User: The target is the cancer-related nucleoside-triphosphatase homolog-like protein from Tribolium castaneum.

Target sequence: MKNIILQGLPGVGKTTLTKKIANKLKDLAVDVTGFYTEELRENNYRIGFDVVTLDNKRGILARKTNAGDNSKYKVGNYSVHIEEFEKLVLPIFDNVKSIIIIDEIGKMEMFSKTFQANVERVITDKSIRVVATQHQSFNYRERGKQGQVT

Starting binder: MEYYYLLDDKDEILLTFNDKETRIDATSIKKFLEAIRKSPKDAKFKIKTSKGKESVLYVKYDPETRTLTIEITDKDVNPFLLYFLFRLVAQQ

Co-folded model of the target and the binder:
Amino acid sequence: MKNIILQGLPGVGKTTLTKKIANKLKDLAVDVTGFYTEELRENNYRIGFDVVTLDNKRGILARKTNAGDNSKYKVGNYSVHIEEFEKLVLPIFDNVKSIIIIDEIGKMEMFSKTFQANVERVITDKSIRVVATQHQSFNYRERGKQGQVT
Amino acid sequence: MEYYYLLDDKDEILLTFNDKETRIDATSIKKFLEAIRKSPKDAKFKIKTSKGKESVLYVKYDPETRTLTIEITDKDVNPFLLYFLFRLVAQQ
Repeated sequence: MKNIILQGLPGVGKTTLTKKIANKLKDLAVDVTGFYTEELRENNYRIGFDVVTLDNKRGILARKTNAGDNSKYKVGNYSVHIEEFEKLVLPIFDNVKSIIIIDEIGKMEMFSKTFQANVERVITDKSIRVVATQHQSFNYRERGKQGQVT
Repeated sequence: MEYYYLLDDKDEILLTFNDKETRIDATSIKKFLEAIRKSPKDAKFKIKTSKGKESVLYVKYDPETRTLTIEITDKDVNPFLLYFLFRLVAQQ
């Protein structure tokens, strides 16, 4: 078994699980790289999302859209900073030796076609193990579309 | 195909590796892995806590990419998932 994908609604603990796994791997001196997505809140209101790499570099994934913002990359009320995301995350894929954490494979991140291609490459590369997260946008696909569940 | 796993009686046993071994039986992990490998594309597992709370994991295995997909519906099973997933990832 090569790859693990965790799916579920926000708040079910997917990111926490991936962080705990990565920390245990580091404690064993196992080579692990990747990134996490973190909510950014201001006065208890969510204002956006950041990407944080396992080596603690941080950048913007998305921010709440302001009036006059004409970004073409939007999900709900958020404008996606796709170029900043790519600058931070894409080099990680060039340096994977063993295990990569991808939190998450979601709508915002998939605006990057280069990111999508790299995800597909590491999922199929026999020398790489992937631990990734996905939002509920895939839940009906797993429950019914491949199974004969009625 | 449905399988039942009983979490530890105390519910307080976390699957964290801070020098404590959990009481999750190695046979239970092995049976879970075997059931996943033998399952069709979709599988459902029922897990009970010692307090009788029931949770469900939906699991899908893609043999082409050797990818296990787990849908988490209840964070009360996350201590079990941590132990299980860490063993899968650390295995050579």

Reply: The structures and binding effects discussed here, however plausible, are only predictions.

User: What does E21G/R66E/I70V do to the binder?

Reply: This candidate ranks better and becomes the template, the design to beat. Binder positions 66 and 70, in strand 5, keep their backbone hydrogen bonds to the target between Lys2 and Gln7. Glu66 adds contact with target Met1 and may suit the neighboring Lys2 better than a positive arginine does. Loop position 21 stays off the interface. No replacement can be credited alone.

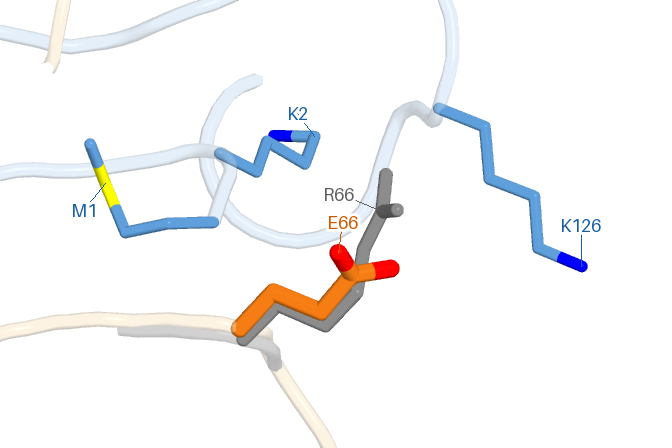
R66E beside target Met1, Lys2 and Lys126, with the old side chain gray, the new one orange and target residues blue. The close-ups each come from a single predicted structure, whose polar contacts are dashed; some don't hold up in repeat predictions, and the text doesn't count them.

User: What about I72F/F86I?

Reply: It ranks worse. Phe72, in strand 5, keeps the isoleucine's partners. In helix 2, Ile86 trades the phenylalanine's contacts with target Leu25 and Leu28 for Ile21, possibly leaving those greasy leucines less covered.

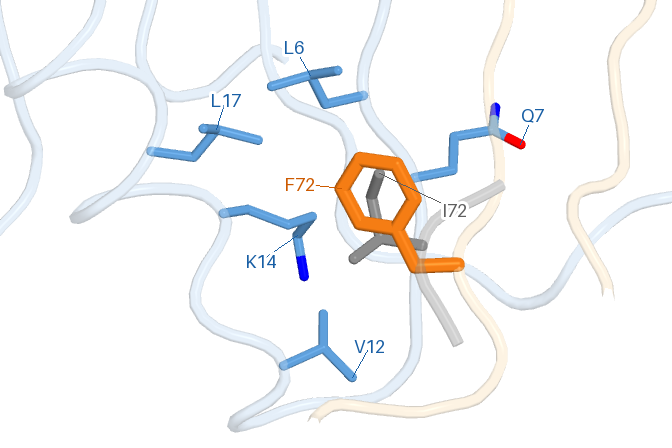
I72F with target Leu6, Gln7, Val12, Lys14 and Leu17.

User: And D42E/L85T/V89R?

Reply: Binding is predicted to be worse. In helix 2, Thr85 loses the leucine's reach to target Ile4 and Leu6. Arg89 leaves the valine's site among target Ile4, Leu25 and Val131 for Leu28 and Val30. Polar side chains probably suit this hydrophobic patch poorly. Loop position 42 remains out of contact.

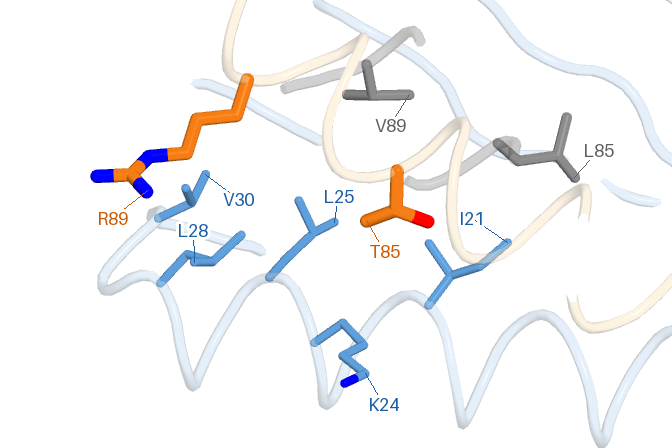
V89R and L85T near target Ile21, Leu25, Leu28 and Val30, with the old binder overlaid on the new pose.

User: How does V70M/L88K/Q92N fare?

Reply: It is computed to be unfavorable. Met70 preserves the strand pairing, but Lys88 in helix 2 gives up the leucine's nonpolar contacts with target Met1 and Ile4. The shorter Asn92 at the binder's tail also lets go of Met1.

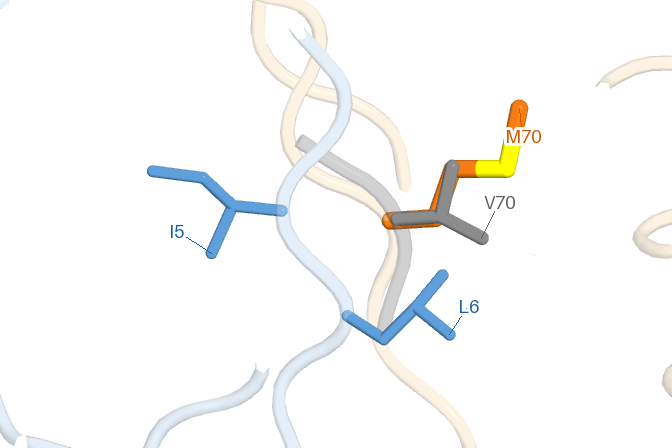
V70M beside target Ile5 and Leu6.

User: Next is L68F/E71R, both in strand 5.

Reply: The pair ranks worse. Phe68 retains the leucine's contacts, and Arg71 lies against target Gln7 and Gln136, where glutamate only grazes Gln7. The cost may lie elsewhere, as binder Leu82 and Val89 lose target Lys24 and Leu25, respectively.

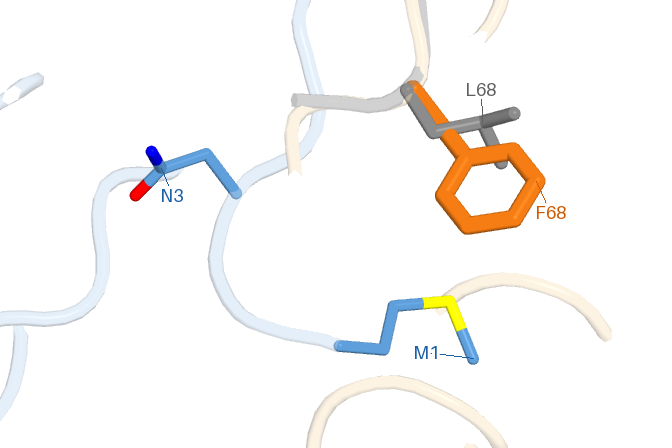
L68F near target Met1 and Asn3.

User: What happens with L85E/A90N?

Reply: This candidate is predicted to bind worse. Glu85 holds target Ile21 but loses Ile4 and Leu6, and a charge is likely costly among such residues. Asn90, in helix 2, drops the alanine's faint contacts. A salt bridge appears between binder Glu64 and target Arg141, evidently without compensating.

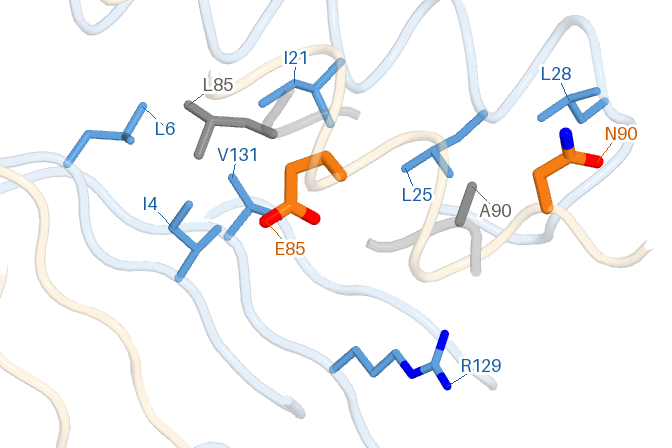
L85E and A90N with target Ile4, Leu6, Ile21, Leu25 and Arg129.

User: And E71T/L85V?

Reply: It ranks below the template, although Thr71 hydrogen-bonds to target Gln7. Val85 meets target Ile21 and Leu25 but no longer Ile4 or Leu6. Since valine is nonpolar too, this suggests the position needs length as well as greasiness.

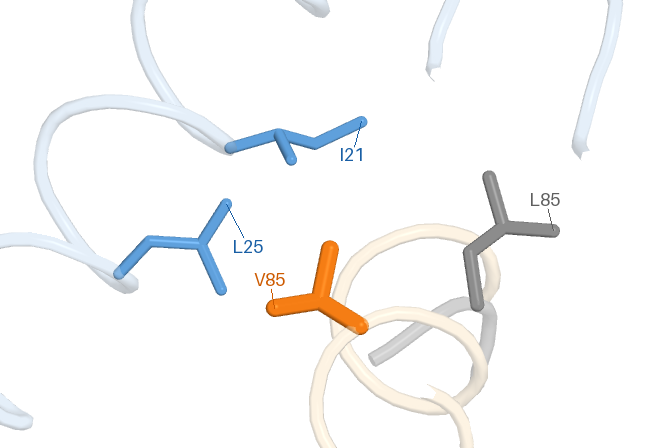
L85V beside target Ile21 and Leu25, with the old binder overlaid on the new pose.

User: What does I72F/L82K/F86I give?

Reply: The combination is computed to be unfavorable. Phe72 adds target Lys14, while Ile86 again misses Leu25 and Leu28. In helix 2, Lys82 loses the leucine's contacts with target Ile21 and Lys24 and sits close to Lys20, where like charges may repel.

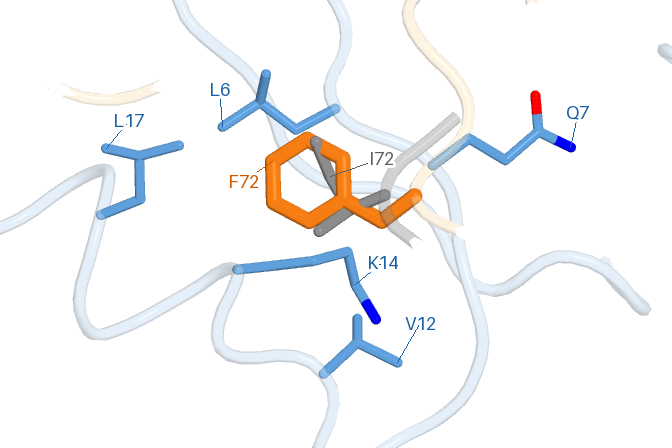
I72F among target Leu6, Gln7, Val12, Lys14 and Leu17.

User: How about L68A/L82I/L88M?

Reply: It ranks worse. Ala68 and Met88 keep their predecessors' partners, though alanine offers less surface. Ile82 shifts from target Ile21 and Lys24 toward Leu17, while binder Phe86 loses target Leu25. Even these nonpolar replacements seem to disturb the helix's fit.

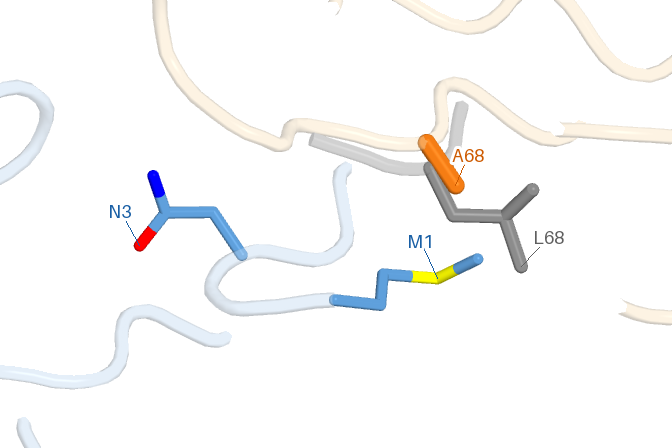
L68A beside target Met1 and Asn3.

User: And E66M/E71L/L88Y?

Reply: Predicted binding is worse. Met66 keeps the glutamate's contacts, Leu71 rests on target Gln7 and Gln136, and Tyr88 hydrogen-bonds to the backbone of target Met1 and Lys2. However, binder positions 88 and 89 both lose target Ile4, which may outweigh the new bonds.

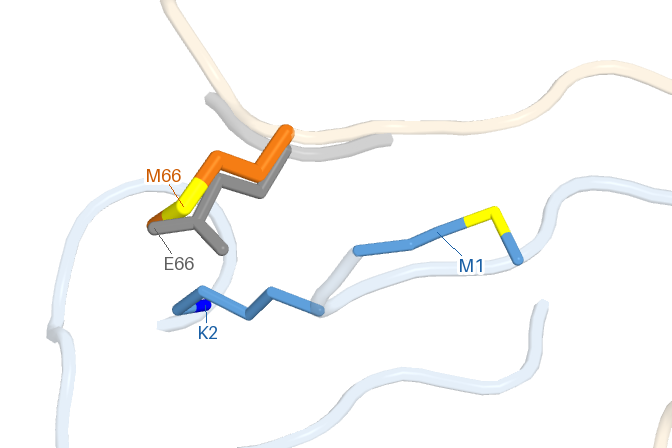
E66M next to target Met1 and Lys2.

User: What about L81Y/Y83F in helix 2?

Reply: This pair ranks worse. Tyr81 loses the leucine's contact with target Leu17, perhaps because the ring fits poorly there. Phe83 loses the tyrosine's light touch on target Lys24.

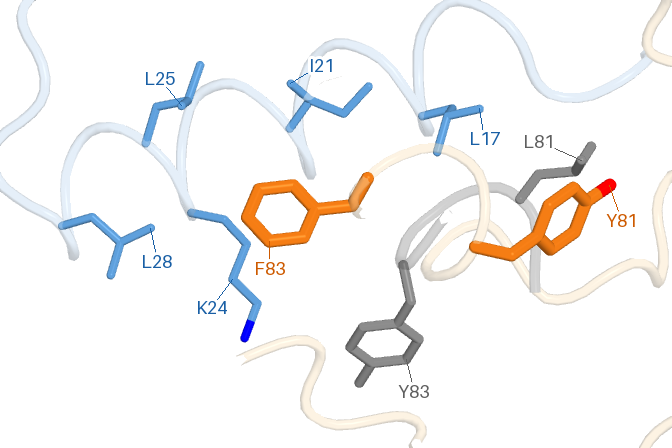
L81Y and Y83F with target Leu17, Ile21, Lys24, Leu25 and Leu28.

User: Next, D74E/L85A/A90W?

Reply: It is computed to be unfavorable. Of the leucine's partners, little Ala85 keeps only target Ile21, probably leaving the patch underfilled. Bulky Trp90 merely brushes target Leu28, and loop residue Glu74 stays as marginal at target Val12 as the aspartate.

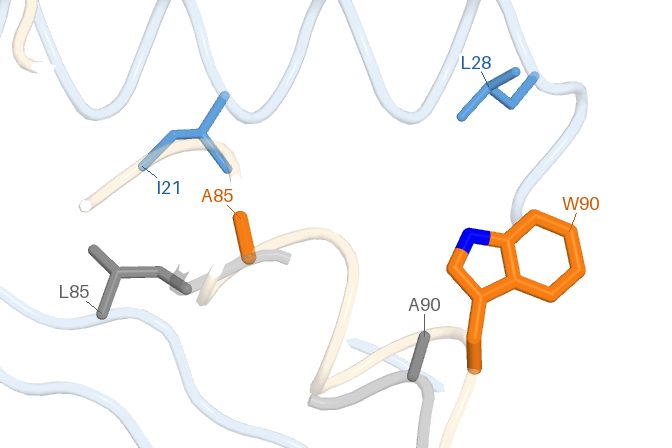
L85A and A90W near target Ile21 and Leu28, with the old binder overlaid on the new pose.

User: And D74S/P79E?

Reply: This candidate is predicted to bind better and becomes the template. Ser74 still only skims target Val12, and position 79 in helix 2 has no lasting contact either way, so their own contacts don't explain the gain. Elsewhere, binder Thr22 gains target Leu28, Val89 gains Ile99, and Glu66 hydrogen-bonds to Met1's backbone, while binder Phe86 and Leu88 lose Leu25 and Ile4, respectively.

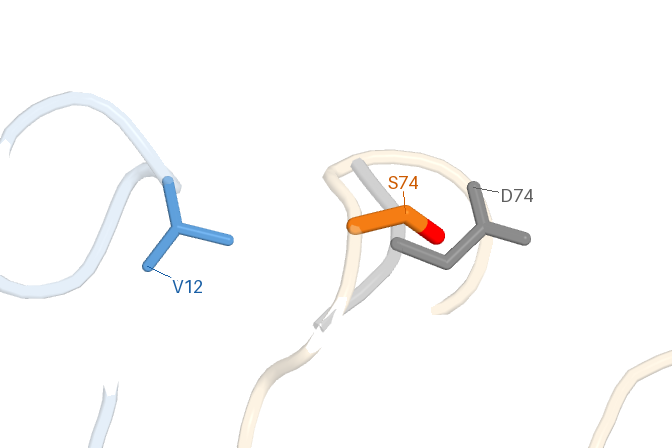
D74S beside target Val12.

User: How does K10L/A26S/V89L compare?

Reply: It ranks far worse. Binder positions 10, in a loop, and 26, in helix 1, lie off the interface, and Leu89 keeps all the valine's partners. The Thr22 contact and Glu66 bond just gained disappear. Crowding at 89 or a disturbed fold is possible, but the contacts hardly explain so large a drop.

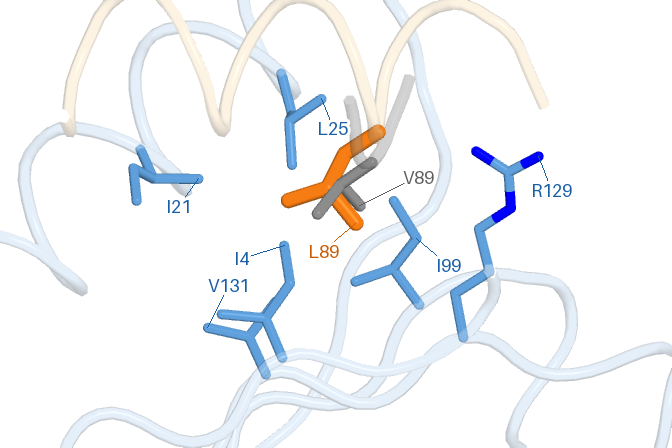
V89L among target Ile4, Ile21, Leu25, Ile99, Arg129 and Val131.

User: What does E71Y/N78R do?

Reply: It is predicted to bind worse. Tyr71 stays against target Gln7 but lacks the hydrogen bond that glutamate makes to Gln136 in this template, a possible cost. Arg78 in helix 2, like the asparagine, only grazes the region around target Val12.

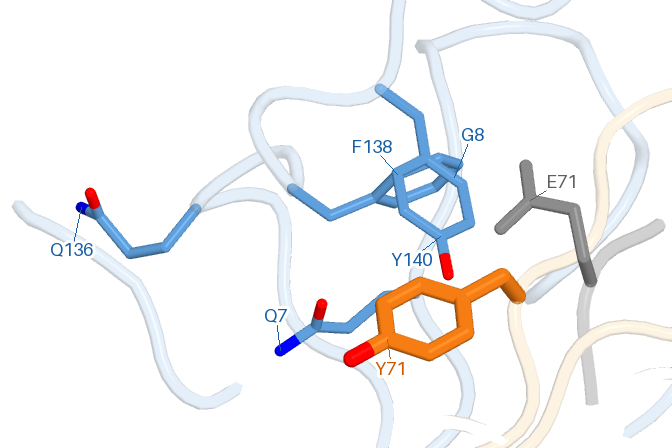
E71Y with target Gln7, Gly8, Gln136, Phe138 and Tyr140.

User: And K75P/N78I?

Reply: The pair is computed to be strongly unfavorable. Pro75 keeps the lysine's contact with target Val12, and Ile78 sits more firmly against target Gly13 and Leu17. Binder Thr22 loses target Leu28, and Glu66 its bond to Met1. Proline might distort the start of helix 2, but the contacts leave the size of the drop unexplained.

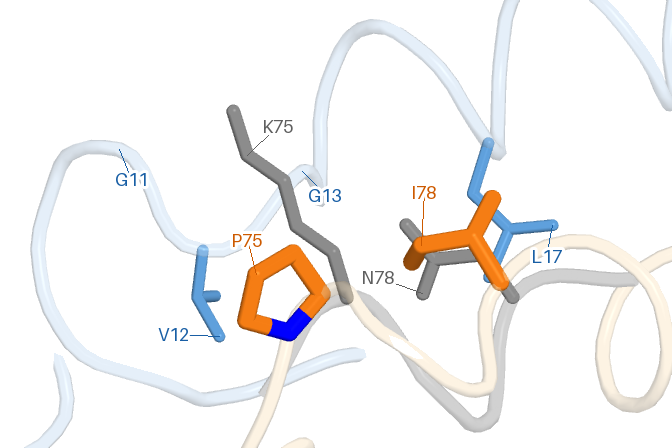
N78I and K75P near target Gly11, Val12, Gly13 and Leu17.

User: What about E12N/I72F/Q91F?

Reply: It ranks far worse. Phe72 keeps the strand pairing but loses the isoleucine's contact with target Leu6. In the tail, Phe91 swaps a faint touch on target Arg129 for contact with Leu28, while loop position 12 stays clear of the target. Binder Glu66 also loses target Met1. Every candidate with Phe72 falls behind, though none tests it alone.

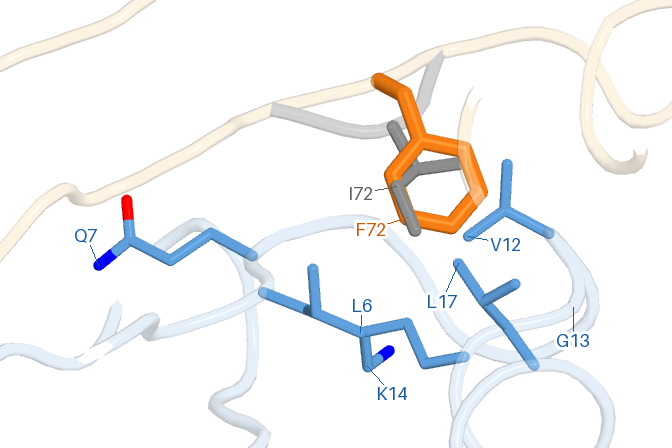
I72F with target Leu6, Gln7, Val12, Gly13, Lys14 and Leu17.

User: Which design is best overall, and what does this target want?

Reply: The best carries E21G/R66E/I70V and D74S/P79E. It ranks far better than the start, with a confidently predicted interface.

Final binder: MEYYYLLDDKDEILLTFNDKGTRIDATSIKKFLEAIRKSPKDAKFKIKTSKGKESVLYVKYDPETETLTVEITSKDVNEFLLYFLFRLVAQQ

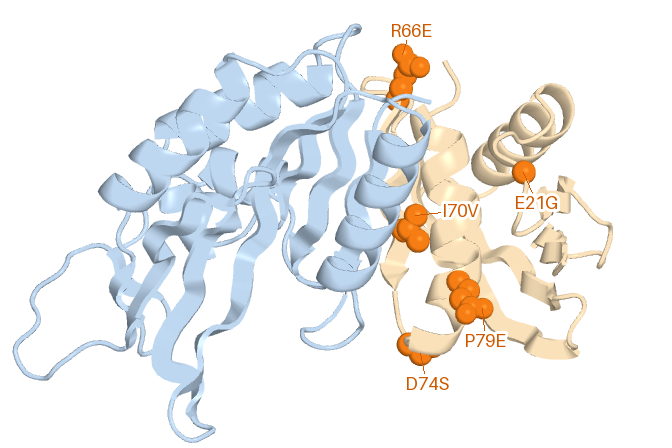
The final complex, with the target pale blue, the binder pale orange and side chains that differ from the start as orange spheres.

The predictions favor a binder strand, positions 66 to 72, paired through its backbone with target Lys2 to Gln7. They favor Glu66 beside target Lys2, Leu68 against Met1, a compact Val70, Glu71 bonding to Gln136, and Ile72 against Leu6 and Val12.

On binder helix 2, they favor a closely fitted nonpolar face: Leu81 on target Leu17, Leu82 along Lys20, Ile21 and Lys24, Leu85 bridging Ile4 and Ile21, Phe86 reaching Leu28, Leu88 on Met1, and a small Val89 among Ile4, Leu25, Ile99 and Val131.

They disfavor charges on that face, shorter side chains at 85 or 86, larger ones at 72, 81 or 89, and proline at 75. Because replacements always come in groups, these preferences are inferences, with Leu85 among the best supported.